Side-chain requirements of a minibinder for a bacterial endonuclease

The site on this endonuclease, from the candidate phyla of Bacteria, posed a mixed chemical problem. Aromatic and aliphatic side chains lay among lysines, aspartates and serines on a largely helical surface, so a binder had to cover nonpolar groups while accommodating the polar ones beside them. All structures and binding effects described here were computed, with designs compared by a model's score for the interface, and none was measured.

Target sequence: MYYVYVIKSVGEDWYYVGLTNNVNKRLHQHNLAQSTSTKAHSPFKLIYSKSFTDRMSARDYEKFLKIHSNKEKLIKSLQIAEVAKW

Starting minibinder, 94 residues: SIAEAIERLVDEFERALLREYEKGNDESLTENFLSEKLKEFIKKAKEIEKADEKDMEAKFQFLEALKQLLFFALFIAFLKARKKKKKKKKKKQQ

Backbone model:
């Protein structure tokens, strides 16, 4: 099982898209500042994940989400859902 | 649970869209196909939601599921556009 995930910096409006087979382990690595691409923005929380049985479909979805306009659409959708729960 | 039933329905429709893309026939994955699948999803999701019409949570879950499926359709369109570009490259290399 492969996961495309989005993490948000706790302290700032900064987001990262990644691909892993173990979301909990990968989030822990980010929060231990063990990823050069994200360490400056730690700590993080997981705000989204989507599972795939096929690695290539997961990789394609990761590429799709890394396109800024698609990432922003997803993030805005997640923010609206969070507000509506109030 | 209604949320779990709707979630399984979204997964079913997302997999159906991905399977149609995998067939490799650009003409089968059309706007008409996507529109008919969306209509089918809405019909089935409303049957699940109607089990508790007064539940605002169920309506919220329906709207979130619809947004998720529409976003996934954007992903399928991305894959289709990329596949079309790869076909063009192969023809030029012949």
């Amino acid at each position: 099982m492969y996961y495309v995930y989005v993490i948000k910096s706790v302290g700032e409006d900064w987001y990262y898209v990644g691909l892993t087979n173990n979301v909990n382990k990968r989030l822990h690595q980010h929060n231990l500042a063990q990823s050069t691409s994200t360490k400056a923005h730690s700590p993080f929380k997981l705000i989204y994940s989507k599972s795939f049985t096929d690695r290539m479909s997961a990789r394609d979805y990761e590429k799709f989400l890394k396109i800024h306009s698609n990432k922003e659409k997803l993030i805005k959708s997640l923010q609206i859902a969070e507000v509506a729960k109030w | 649970s209604i949320a779990e039933a709707i979630e399984r329905l979204v997964d079913e429709f997302e997999r159906a869209l991905l399977r149609e893309y995998e067939k490799g026939n650009d003409e089968s994955l059309t706007e008409n196909f996507l529109s008919e699948k969306l209509k089918e999803f809405i019909k089935k999701a409303k049957e699940i939601e109607k089990a508790d019409e007064k539940d605002m949570e169920a309506k919220f879950q329906f709207l979130e599921a619809l947004k998720q499926l529409l976003f996934f359709a954007l992903f399928i369109a991305f894959l289709k556009a990329r596949k079309k570009k790869k076909k063009k490259k192969k023809k030029k290399q012949q």

The starting design met the target mainly through helix 3, with a smaller contribution from helix 1. Each trial altered the working design, meaning the best obtained up to that point, and was compared with it. Substitutions always refer to the binder.

Trial 1 made the substitutions E14->A + F60->R + F71->W. E14 in helix 1 had formed a salt bridge with target K50. In helix 3, F60 had lain against target A81, A84 and K85, and F71 against target Y61, F64, L65, N70 and L74. The modelled interaction became much weaker, and no reliable binding geometry emerged. The lost ion pair, the added charge and the bulkier ring could each have contributed.

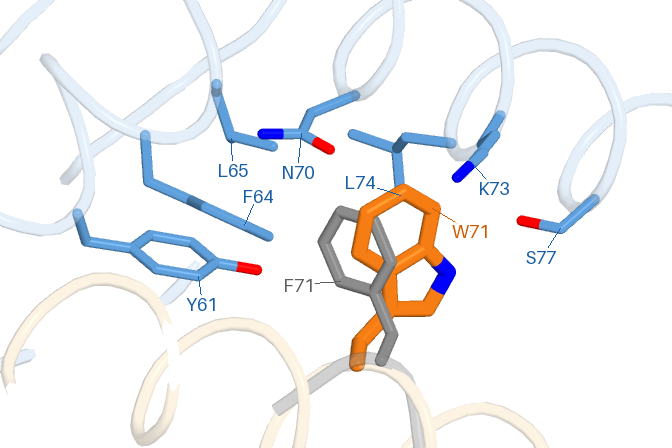
F71->W with target Y61, F64, L65, N70 and L74, showing the old side chain in gray, the new one in orange and target residues in blue. These views use one predicted model apiece and draw its polar contacts as dashes; the text follows the consensus of the predictions, so the two can differ.

In trial 2, E14->R + F75->N + L79->N changed the partner of target K50 and two helix 3 residues: F75 had covered target D60, Y61 and F64, and L79 had rested on D60. The variant was far inferior by the score and could not be placed with confidence. Arginine may have repelled the target lysine, while small polar amides were probably poor replacements for nonpolar packing.

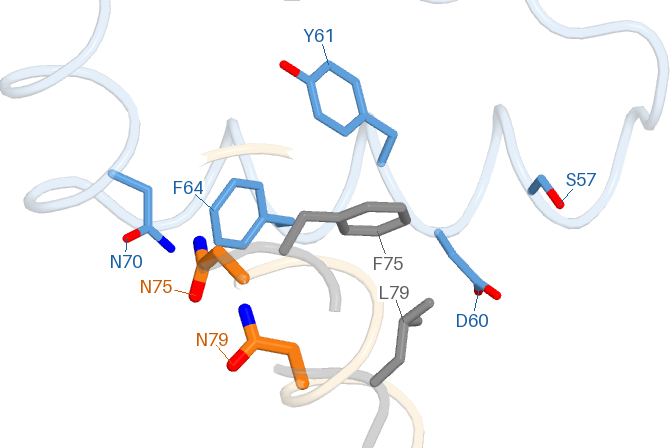
F75->N + L79->N near target D60, Y61 and F64, with the variant superimposed on the earlier pose.

Trial 3 combined E22->A + F60->L + F75->L. E22 in helix 1 had only grazed target S57, F60 had met the target's A81 region, and F75 lay on target D60, Y61 and F64. The predicted interaction weakened sharply, leaving the docking uncertain. Both leucines preserved hydrophobicity, so ring size or shape may have mattered, although no substitution was tested separately.

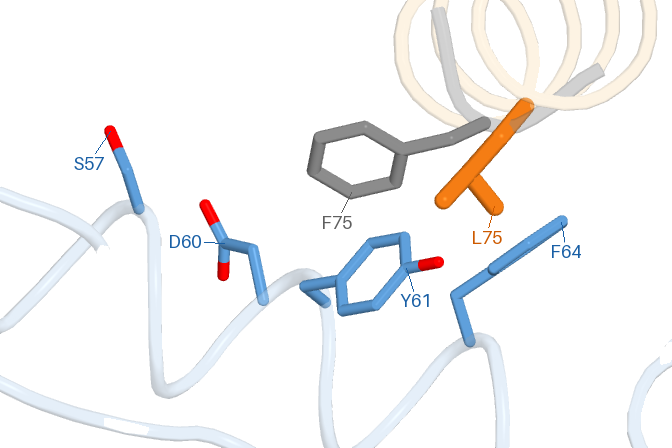
F75->L near target D60, Y61 and F64, overlaid on the earlier pose.

Trial 4 introduced K67->T in helix 3, where the lysine had lightly touched target S77 and I80. The modelled interaction got weaker. Threonine kept a faint contact with S77 and no longer reached I80. Shorter reach or threonine's lower helix propensity might explain the cost.

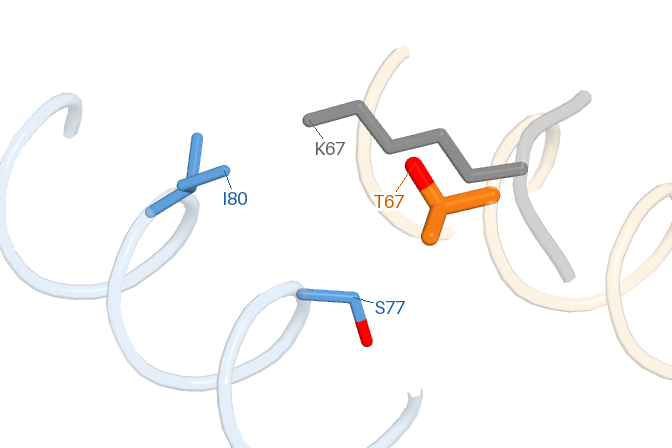
K67->T beside target S77 and I80.

Trial 5 tested F78->Y, at a helix 3 position that packed against target F64 and I67. This design was superior by the score and became the working design. Tyrosine retained both partners, so the contacts did not explain the gain. Its hydroxyl may have suited a partly exposed location while the ring preserved the packing.

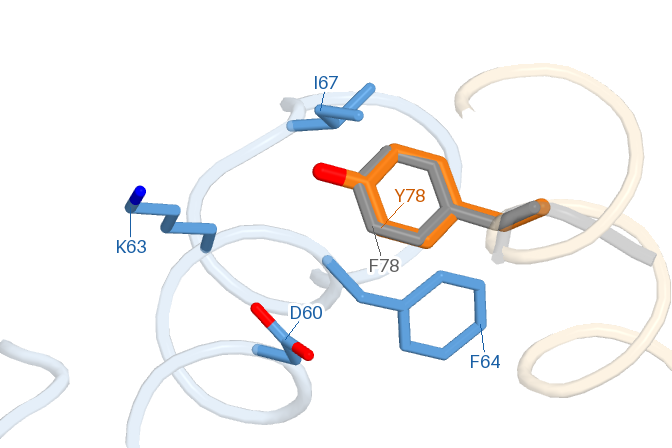
F78->Y with target D60, K63, F64 and I67.

Trial 6 paired F60->R + F71->L. In the updated model, F60 only brushed target A81 and A84, while F71 packed on target F64, L65 and L74. A much weaker interaction was predicted. R60 found no stable partner, and L71 touched target F64, K73 and L74. Binder D11 and E14 gained contacts with target K50, and binder F72 with target Y61, but binder L74 left target F64 and binder Y78 left target I67. Those losses along helix 3 may have outweighed the gains.

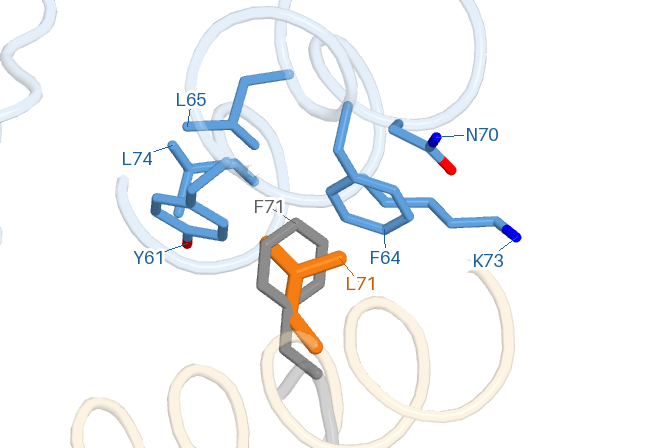
F71->L among target F64, L65, K73 and L74.

In trial 7, E64->S shortened a helix 3 residue that had made marginal contact with target A81. The modelled interaction was essentially unchanged, and the substitution was not kept. Serine had no persistent target contact, suggesting that the glutamate had contributed little in this pose.

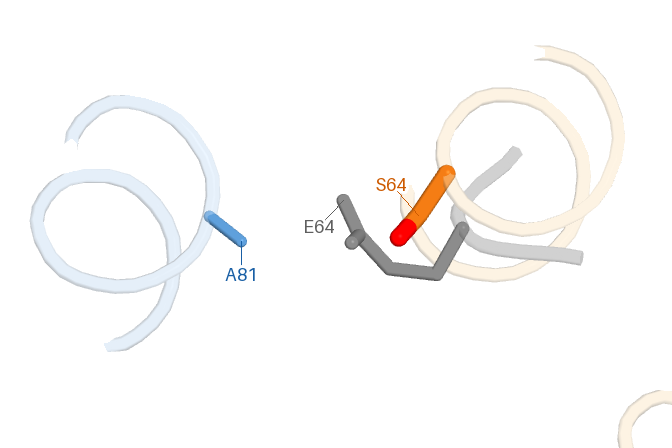
E64->S near target A81.

Trial 8 examined F71->L alone, replacing the ring that lay against target F64, L65 and L74. The result was inferior by the score. Leucine held F64 and L74 but lost L65, consistent with a smaller side chain filling this patch less completely in the existing arrangement.

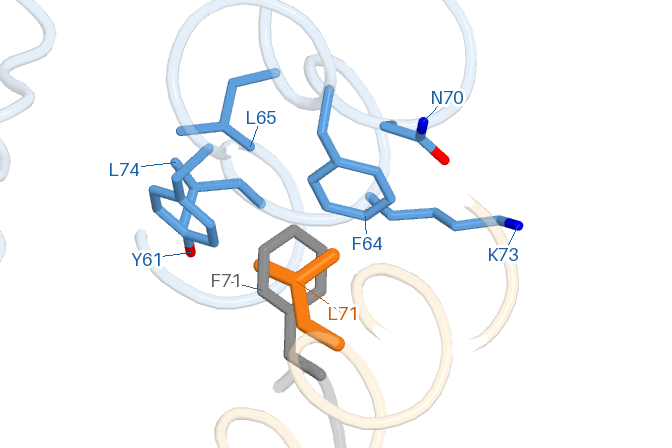
F71->L with target F64, L65 and L74.

Trial 9 comprised F60->S + F71->I + R82->W. F60 had skimmed target A81 and A84, F71 had occupied the patch around target F64, and R82 in helix 3 had formed a salt bridge with target D60 while lying near the like charge of target K63. The computed interaction was far weaker, with no dependable pose. Loss of the salt bridge and a β-branched residue in the packing surface were plausible, unseparated causes.

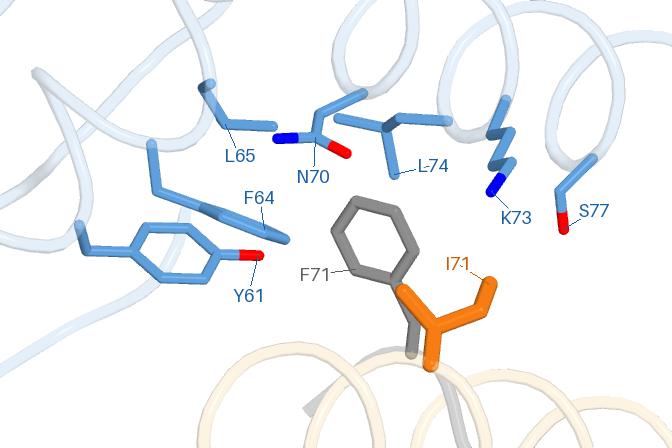
F71->I near target F64, L65 and L74, superimposed on the earlier pose.

Trial 10 joined E64->S + F71->L, again replacing the glutamate that grazed target A81 and the ring on target F64, L65 and L74. The modelled interaction got stronger, and both substitutions were carried forward. The binder shifted: S64 now hydrogen-bonded to the backbone of target S77 and packed on I80 and A81, while L71 met target F64, N70, K73 and L74. In helix 1, D11 formed a salt bridge with target K50, and R15 hydrogen-bonded to target S51 despite approaching K50. Binder Y78 lost target I67, and binder R82 drew away from target K63. Neither substitution had helped alone, so shrinking both side chains probably allowed a seating that neither permitted separately.

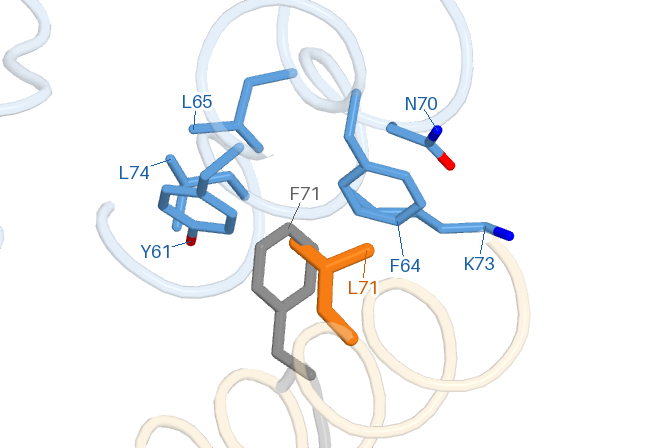
F71->L with target F64, N70, K73 and L74.

Trial 11 applied D11->S + R15->Y + L71->F. D11 had paired with target K50, R15 had bonded to target S51, and L71 had packed on target F64, N70, K73 and L74. The predicted interaction weakened. S11 made no lasting contact, Y15 only brushed target S51 and T53, and F71 reached target Y61 and L65 but lost N70. Binder Y78 regained target I67, whereas binder L18 lost target F52 and binder E57 lost target A84. The pattern suggested a partial return to the former seating, without the polar links from positions 11 and 15.

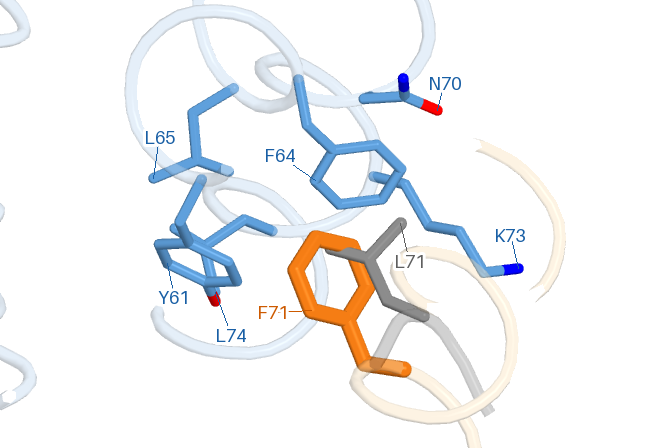
L71->F among target Y61, F64, L65, K73 and L74.

Trial 12 introduced E22->K + S28->K + F60->R. E22 had scarcely touched target S57, S28 lay in a loop without steady target contact, and F60 now packed on target I80, V83 and A84. The variant proved superior by the score, and all three were retained. K22 formed a salt bridge with target D54 and a hydrogen bond with S57, K28 stayed unengaged, and R60 packed on target I80 and V83. Placing a positive charge by the aspartate was a plausible source of the gain, though it was not isolated. Arginine at 60, previously part of much poorer variants, was at least tolerated in this setting.

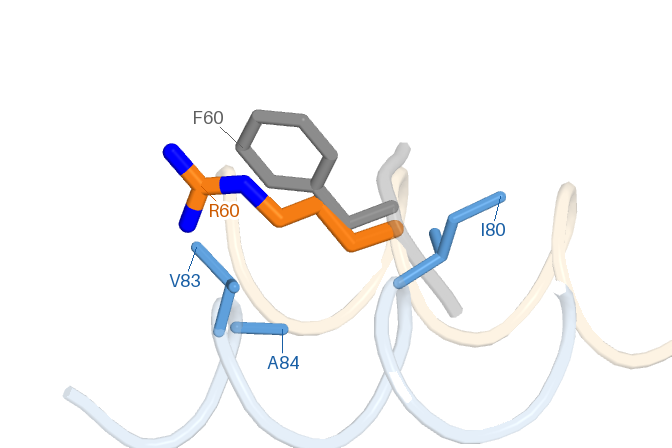
F60->R beside target I80, V83 and A84.

In trial 13, the substitutions were R15->S + K67->E + R82->K. R15 had hydrogen-bonded to target S51, including its backbone, K67 had packed on target S77 and I80, and R82 had paired with target D60. The modelled interaction barely changed, and the working design stood. S15 lost contact, E67 kept only S77, and binder R60 left target I80. K82 preserved the salt bridge but lay near target K63. Removing the repulsion between R15 and target K50 may have offset these losses.

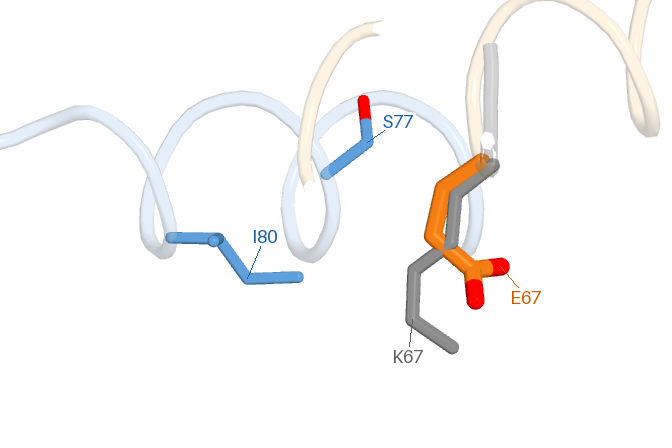
K67->E with target S77 and I80.

Trial 14 made the single substitution D11->Y, replacing the aspartate paired with target K50. The design was inferior by the score. Tyrosine merely grazed target S51, binder E14 stopped packing on K50, and binder R15 lost its bond to the S51 backbone. The aspartate thus appeared to help hold this part of helix 1 against the target strand.

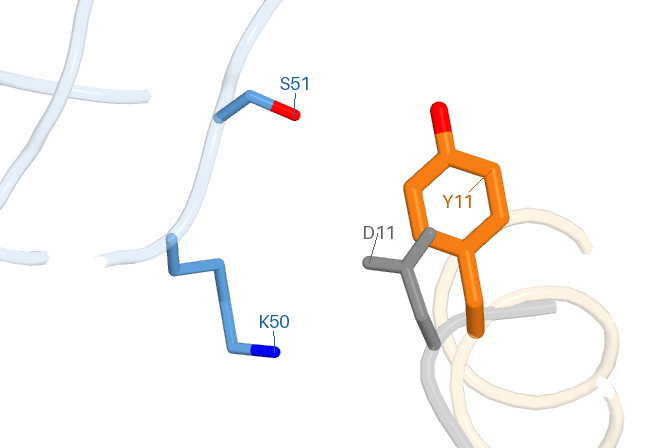
D11->Y near target K50 and S51.

Trial 15 tested L71->D at the residue lying against target F64, N70, K73 and L74. The computed interaction became far weaker, and the model gave no trustworthy placement. Despite the nearby target lysine, burying a short carboxylate against phenylalanine and leucine probably cost both desolvation energy and packing.

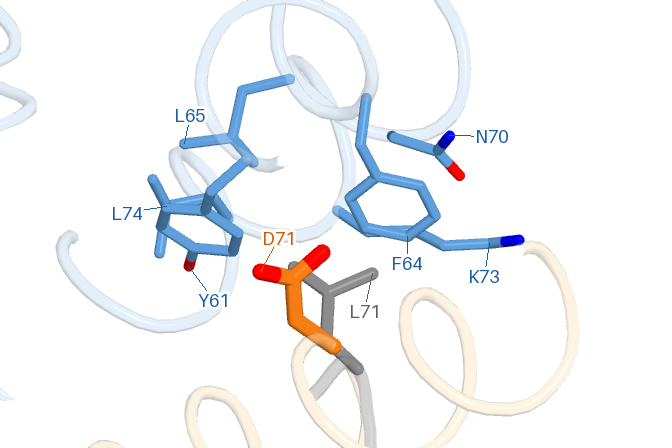
L71->D near target F64, N70, K73 and L74, overlaid on the earlier pose.

Trial 16 combined I48->E + L74->G + A77->K. Neither I48 in helix 2 nor A77 in helix 3 had steadily touched the target, whereas binder L74 in helix 3 had packed on target F64. The modelled interaction strengthened, and this variant became the working design. E48 and K77 made no steady target contacts, and G74 barely reached F64. The contacts offered no explanation, and the gain could not be assigned to any one substitution.

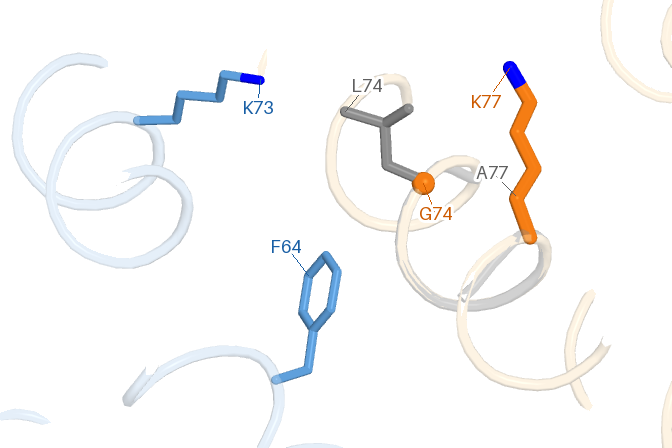
L74->G + A77->K near target F64 and K73.

Trial 17 consisted of L18->F + Q68->M + L79->F. L18 in helix 1 had packed on target F52, Q68 in helix 3 had lightly touched target Y48, L74, S77 and L78, and L79 had rested on target D60. By the score the variant was greatly inferior, and its position on the target was unresolved. The larger rings may have crowded surfaces that leucine already fitted, although the methionine could also have contributed.

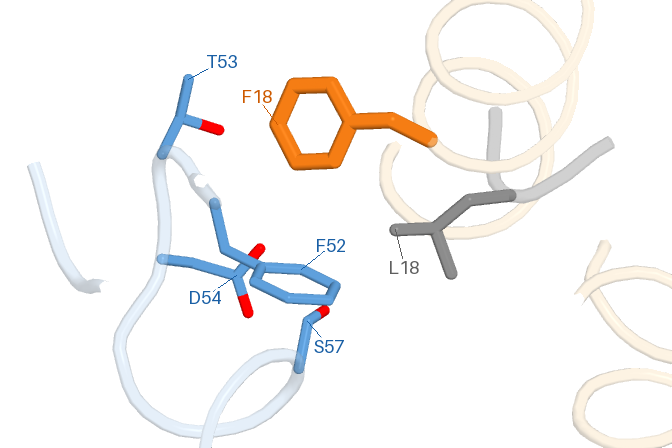
L18->F near target F52, T53, D54 and S57, superimposed on the earlier pose.

Trial 18 introduced R15->S + E57->W + F72->K. R15 had bonded to target S51, while in helix 3 E57 had no steady partner and F72 packed on target K50 and Y61. The predicted interaction weakened greatly, and no convincing complex was obtained. Since R15->S had been tolerated in trial 13, suspicion fell on the other substitutions, particularly the exchange of a packing ring for a positive charge beside target K50.

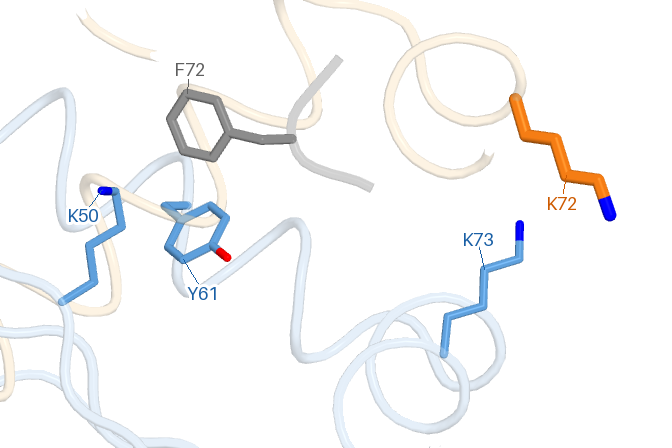
F72->K near target K50, Y61 and K73, overlaid on the earlier pose.

Trial 19 applied D11->N + R60->I + K67->N. D11 had paired with target K50, R60 by then only brushed target I80, V83 and A84, and K67 had packed on target S77 and I80. The modelled interaction got much weaker. N11 exchanged the salt bridge for a hydrogen bond, and N67 barely reached S77 and I80. Packing by I60 on target I80 and A84, and by binder Y78 on target I67, did not compensate. As in trial 14, binder E14 lost its packing on K50 and binder R15 its bond to the S51 backbone, suggesting a role for the charge at 11, though the other substitutions may have shared the cost.

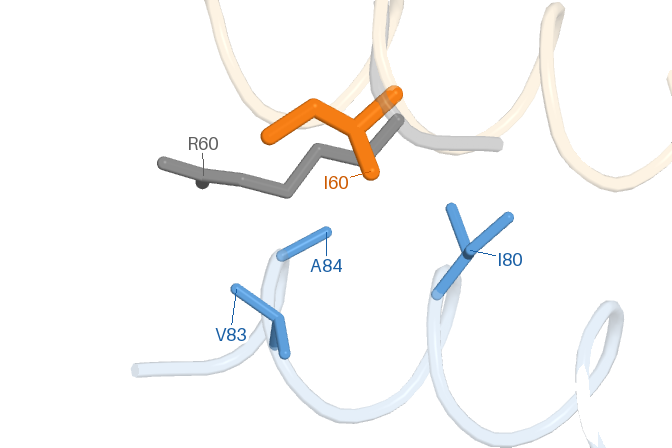
R60->I beside target I80, V83 and A84.

The best design overall was that of trial 16, carrying E22->K + S28->K + I48->E + F60->R + E64->S + F71->L + L74->G + A77->K + F78->Y. It was far superior to the starting design by the score, and its interface was predicted with confidence.

Final sequence: SIAEAIERLVDEFERALLREYKKGNDEKLTENFLSEKLKEFIKKAKEEEKADEKDMEAKRQFLSALKQLLLFAGFIKYLKARKKKKKKKKKKQQ

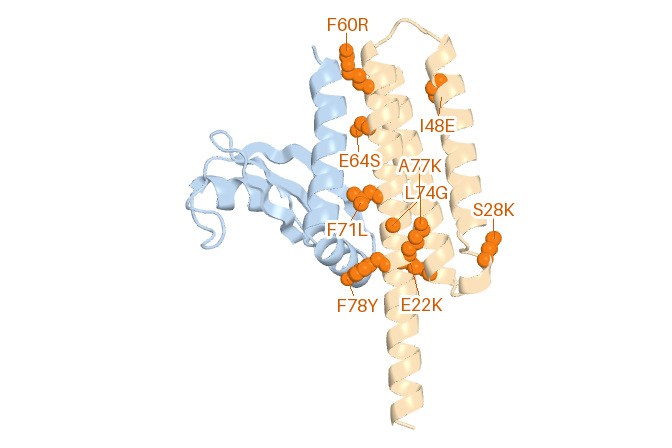
The whole final complex, with the target in pale blue, the binder in pale orange and side chains differing from the start as orange spheres.

The predictions favored a nonpolar center on binder helix 3, with L71, F72, F75 and Y78 covering the region around target Y61, F64 and L74. Tyrosine was preferred to phenylalanine at 78. Leucine at 71 was favored when accompanied by serine at 64, which could then reach the backbone of target S77. A long side chain at 67 maintained packing on target S77 and I80, and leucines at 18 and 79 lay against target F52 and D60.

Around this center, the predictions favored complementary charges: acidic residues at binder positions 11 and 14 for target K50, lysine at 22 for target D54, and arginine or lysine at 82 for target D60. Binder positions 15, 60 and 74 appeared less demanding. The clearest changes to avoid were aspartate at 71, tyrosine at 11 and threonine at 67. Evidence from combined substitutions also argued, less firmly, against removing the rings at 72 and 75 or enlarging the leucines at 18 and 79.